Student: The target is a CUB domain of human cubilin, with the sequence: CGGVFNFSSGIITSPAYSYADYPNDMHCLYTITVSDDKVIELKFSDFDVVPSTSCSHDYLAIYDGANTSDPLLGKFCGSKRPPNVKSSNNSMLLVFKTDSFQTAKGWKMSFRQT

The starting minibinder is: NLAKRRFYRALKKALGIDRKEFLKDNNKFLLKIKGMSIEVLQEDIRKIQEIYRNYLRNGGEFDEEIDRKARKYVSFLQKEIEYLKNQ

Tutor: Every structure and binding outcome we discuss is computed, not measured.

Student: What happens when the binder takes the replacements Phe62 to Val, Glu64 to Tyr and Asp67 to Thr?

Tutor: Phe62, in a binder loop, rests against target Pro51, Ser52 and Thr53. On helix 5, Glu64 meets Thr53, while Asp67 only grazes the target. The mutant comes out behind in the prediction, with no reliable bound arrangement. Losing the aromatic ring may matter, but the three replacements cannot be separated.

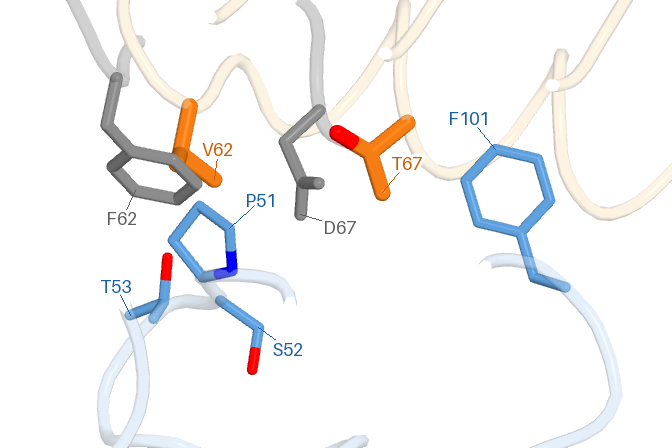
Binder Phe62 to Val and Asp67 to Thr, with old side chains gray, new ones orange, and target Pro51, Ser52, Thr53 and Phe101 blue. The close-ups each come from a single predicted structure, whose polar contacts are dashed; some don't hold up in repeat predictions, and the text doesn't count them.

Student: What about Arg57 to Lys, Asn58 to Lys and Arg71 to Ala?

Tutor: Arg57, on helix 4, forms a salt bridge with target Asp48, and loop residue Asn58 has no lasting contact. Arg71, on helix 5, pairs with target Asp99 and lies against His57 and Phe101. This mutant is predicted to bind more weakly than the start, and its placement is uncertain. Alanine lacks arginine's charge and reach, which could contribute.

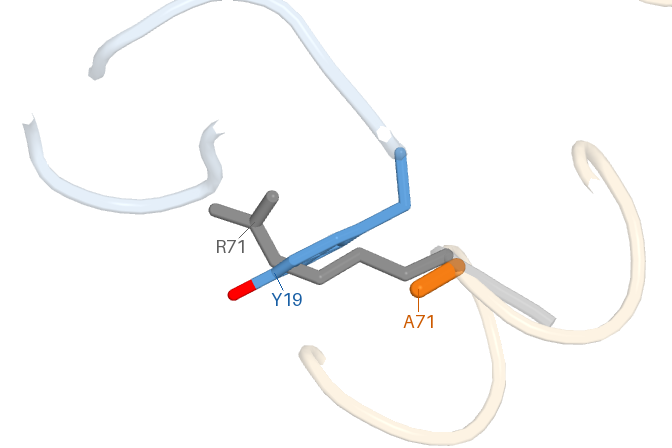
Binder Arg71 to Ala with target Tyr19, the old binder superimposed on the new pose.

Student: And Phe62 to His alone?

Tutor: This changes the ring covering target Pro51, Ser52 and Thr53, and is predicted to destabilize the complex. No trustworthy pose emerges, but a smaller, more polar ring plausibly makes a poorer partner for proline's nonpolar surface.

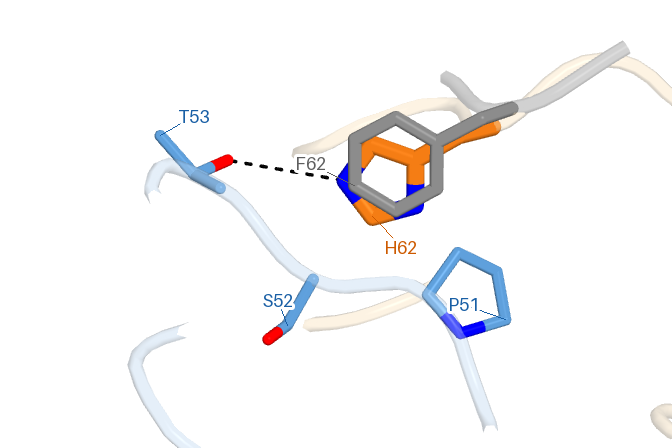
Binder Phe62 to His beside target Pro51, Ser52 and Thr53.

Student: How does Val74 to Tyr fare?

Tutor: Val74, on helix 5, touches target Phe101. The mutant comes out far ahead in the prediction and becomes the working design. Tyrosine keeps that contact, leans on target Ser100, and hydrogen bonds to both its side chain and backbone. Nearby, binder Gln49 gains contact with Phe101 and Arg57 pairs with target Asp21, while binder Ala70 loses its packing and Arg53 a hydrogen bond. Tyrosine probably suits this loop by offering a ring to the phenylalanine and a hydroxyl to the serine.

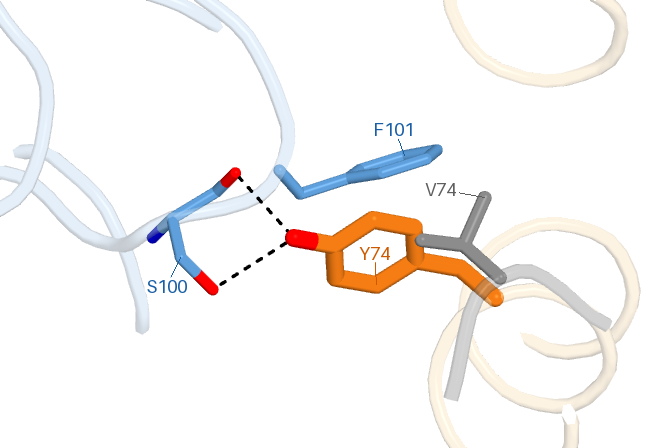
Binder Val74 to Tyr beside target Ser100 and Phe101.

Student: What do Asp44 to His and Arg53 to Lys do to that design?

Tutor: Both sit on helix 4. Asp44 has no steady partner, whereas Arg53 pairs with target Asp21 and hydrogen bonds to Thr103. Predicted binding is about the same, so neither is kept. Lysine preserves those interactions and touches target Gln102, suggesting that either positive side chain can serve.

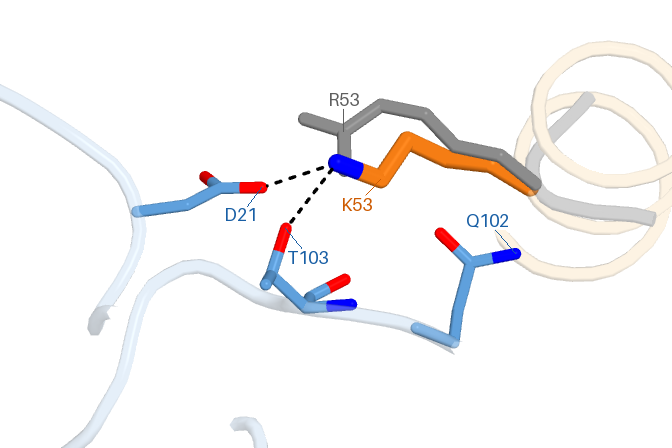
Binder Arg53 to Lys with target Asp21, Gln102 and Thr103.

Student: And Ile48 to Tyr with Ala70 to Ile?

Tutor: Ile48, on helix 4, brushes target Gln102, and Ala70, on helix 5, brushes Phe101. The mutant comes out level in the prediction, and the working design stays. Ile70 now presses against Phe101, but Tyr48 finds no regular partner, and binder Arg53 and Arg57 lose polar contacts. The gains and losses may cancel.

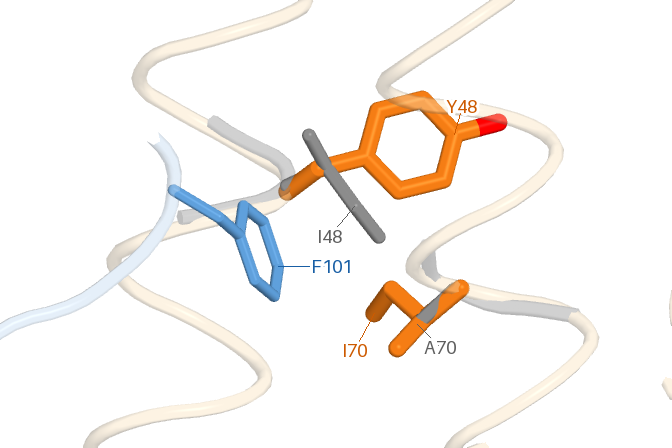
Binder Ala70 to Ile and Ile48 to Tyr around target Phe101.

Student: What about Arg71 to Val?

Tutor: Besides its contacts with target Asp99, His57 and Phe101, Arg71 hydrogen bonds to the backbone of Pro51 in the working design. The mutant is predicted to bind far more weakly, and cannot be placed with confidence. Arginine's long stem can pack while its charged tip reaches the aspartate, and a short, neutral side chain presumably cannot do both jobs.

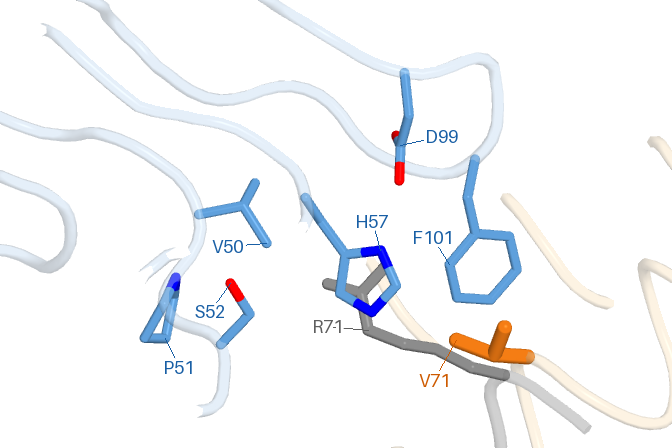
Binder Arg71 to Val among target Val50, Pro51, Ser52, His57, Asp99 and Phe101.

Student: How about Glu64 to Gln with Asp67 to Phe?

Tutor: Glu64 rests on target Thr53, and Asp67 skims Pro51, Ser52 and Thr53. The pair is predicted to destabilize the complex greatly, leaving no dependable pose. A bulky ring might crowd the target loop, or losing the negative charges might matter, but neither replacement can be blamed alone.

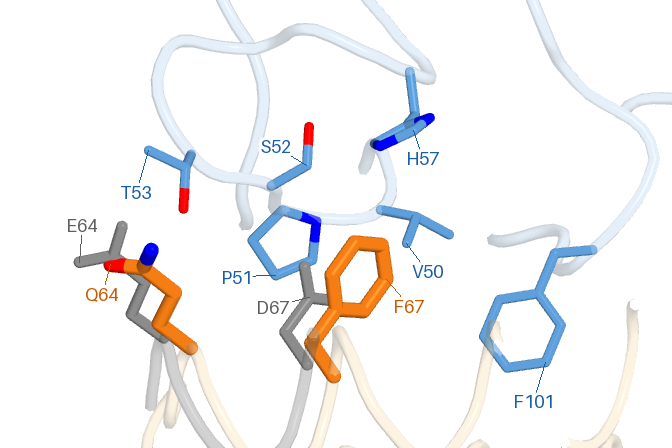
Binder Asp67 to Phe and Glu64 to Gln with target Val50, Pro51, Ser52, Thr53, His57 and Phe101.

Student: What follows from Asp44 to His with Tyr74 to Val?

Tutor: Asp44 is off the interface, while Tyr74 engages target Ser100 and Phe101. This mutant falls far behind the working design in the prediction. Valine still touches Phe101, but the Ser100 contacts vanish. His44 stays unengaged and was part of a neutral mutant earlier, so the missing tyrosine is the likely cause.

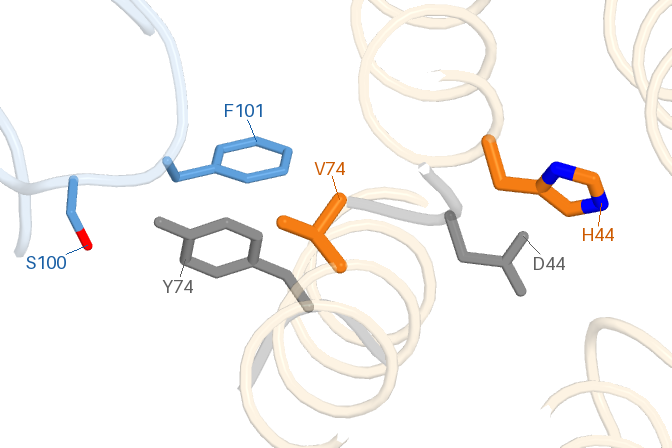
Binder Tyr74 to Val and Asp44 to His, with target Ser100 and Phe101.

Student: And Ile48 to Leu with Arg53 to Lys?

Tutor: Ile48 only just reaches target Gln102, and Arg53 holds Asp21 and Thr103. The mutant is predicted to bind slightly more tightly, so both replacements enter the working design. Lys53 keeps the salt bridge and the hydrogen bond to Thr103's side chain, though not its backbone. Leu48 has no stable contact, and binder Arg71 loses its bond to target Pro51. These contacts do not explain the small gain.

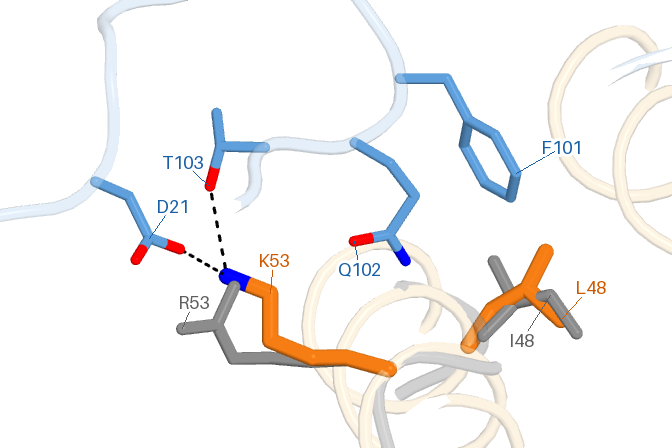
Binder Arg53 to Lys and Ile48 to Leu with target Asp21, Phe101, Gln102 and Thr103.

Student: What does Glu64 to His do?

Tutor: Glu64 now both touches and hydrogen bonds to target Thr53. The prediction is essentially unchanged, and glutamate stays. Histidine makes the same contacts, so a negative charge seems unnecessary here.

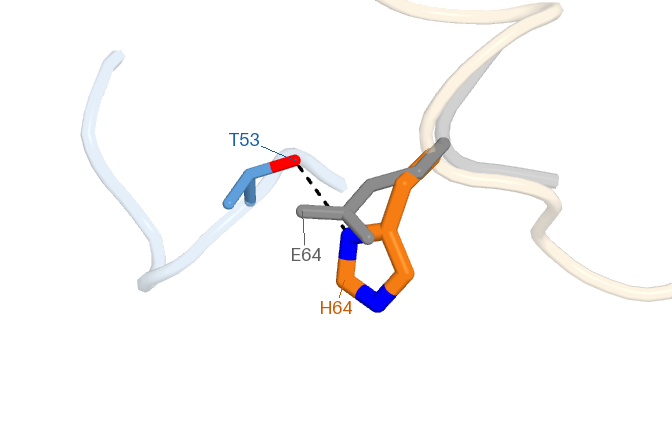
Binder Glu64 to His beside target Thr53.

Student: And Ile33 to Val?

Tutor: Ile33, on helix 3, makes no sustained contact with the target. The mutant ties with the working design in the prediction and is set aside. Valine also stays clear, which may be why trimming this side chain matters little, although binder Leu48 now meets target Phe101.

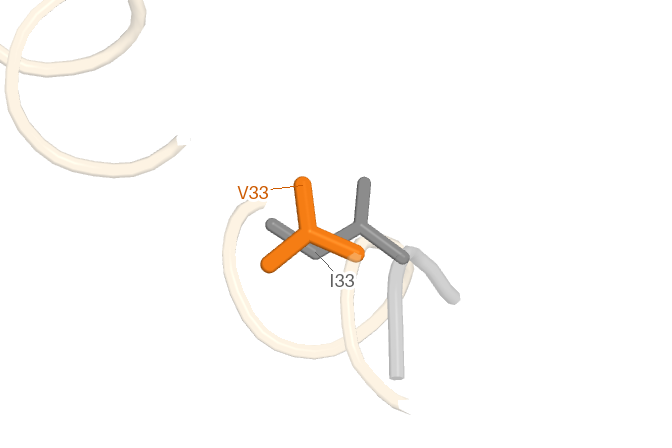
Binder Ile33 to Val, with no target residue near enough to draw.

Student: What about Phe62 to Tyr with Tyr74 to Val?

Tutor: Phe62 covers target Pro51, Ser52 and Thr53, and Tyr74 holds Ser100 and Phe101. Binding is predicted to be much weaker. Tyr62 still lies on Pro51 and Ser52 and hydrogen bonds to Thr53's backbone, but Val74 again loses Ser100. That loss probably dominates, given the other comparisons of valine and tyrosine, though Tyr62's own effect is unknown.

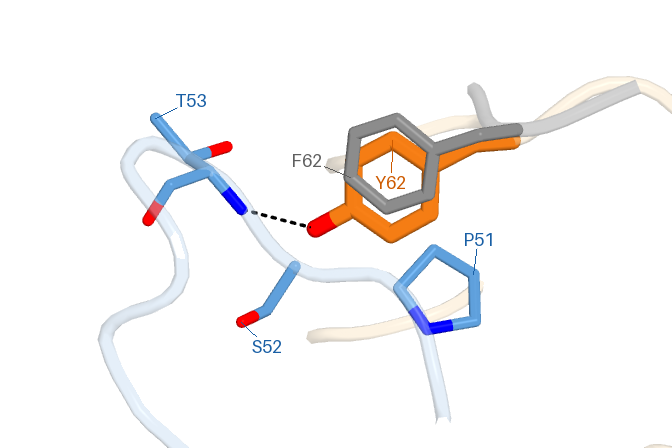
Binder Phe62 to Tyr beside target Pro51, Ser52 and Thr53.

Student: How do Ala3 to Pro, Asp44 to His and Asn54 to Glu fare?

Tutor: Ala3 is on helix 1, the others are on helix 4, and none consistently touches the target. Predicted binding hardly moves, so the working design stands. The new residues make no steady contacts either, which fits that result.

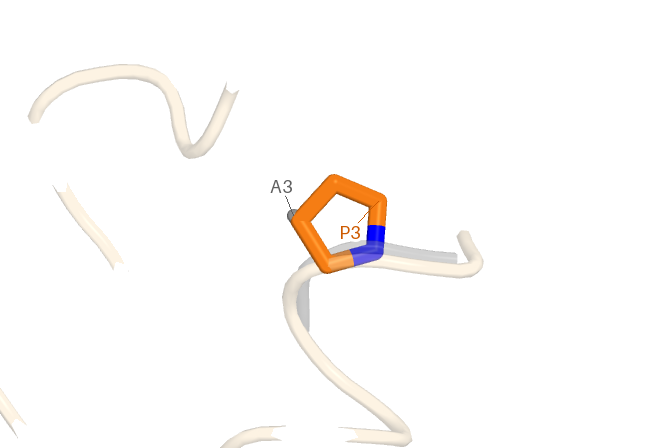
Binder Ala3 to Pro, with no target residue close enough to show.

Student: And Ala3 to Pro, Arg19 to Glu and Ile33 to Val?

Tutor: These lie on binder helices 1, 2 and 3, all without lasting target contacts. Together they are predicted to stabilize the complex, and all join the working design. None of the new side chains engages the target. Binder Leu48 gains contact with target Phe101, but it also does so with Val33 alone, without benefit. Only Glu19 is absent from the earlier neutral mutants, yet it is never isolated, and the contacts leave the gain unexplained.

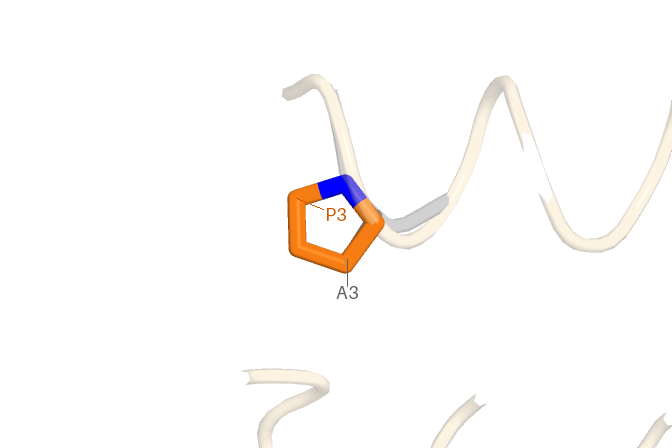
Binder Ala3 to Pro, with no target residue within drawing range.

Student: Which design is best overall?

Tutor: That one, which comes out far ahead of the start in the prediction, with moderate confidence in its modelled interface. It carries Ala3 to Pro, Arg19 to Glu, Ile33 to Val, Ile48 to Leu, Arg53 to Lys and Val74 to Tyr.

Its sequence is: NLPKRRFYRALKKALGIDEKEFLKDNNKFLLKVKGMSIEVLQEDIRKLQEIYKNYLRNGGEFDEEIDRKARKYYSFLQKEIEYLKNQ

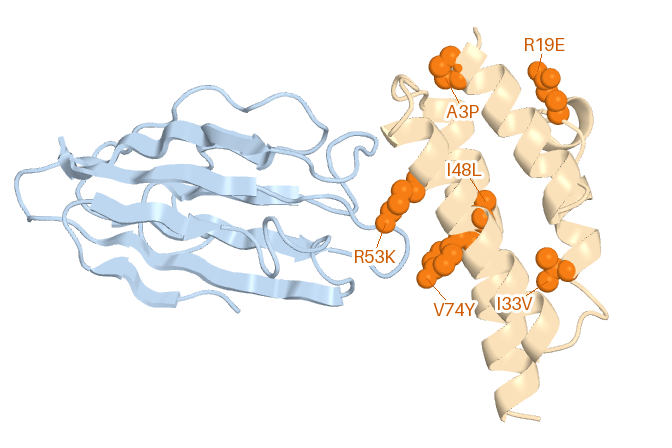
The final complex, with the target pale blue, the binder pale orange, and side chains that differ from the start as orange spheres.

Student: So what does this target want from a binder?

Tutor: The predictions favor surrounding target Phe101, here with binder Leu48, Gln49, Tyr52, Arg71 and Tyr74, while satisfying the polar loop residues nearby. The clearest preferences are tyrosine at binder position 74, to hydrogen bond with target Ser100, and arginine at 71, to reach target Asp99. Phenylalanine at 62 covers target Pro51, alongside binder Leu56. Position 53 accepts lysine or arginine, joining binder Arg57 opposite target Asp21, and position 64 accepts glutamate or histidine against target Thr53.

The predictions disfavor valine at binder positions 71 and 74, histidine at 62, and Gln64 combined with Phe67. Extra packing on target Phe101 does not by itself guarantee a predicted gain. The side chains favored most clearly combine packing with a well-placed hydrogen bond or salt bridge.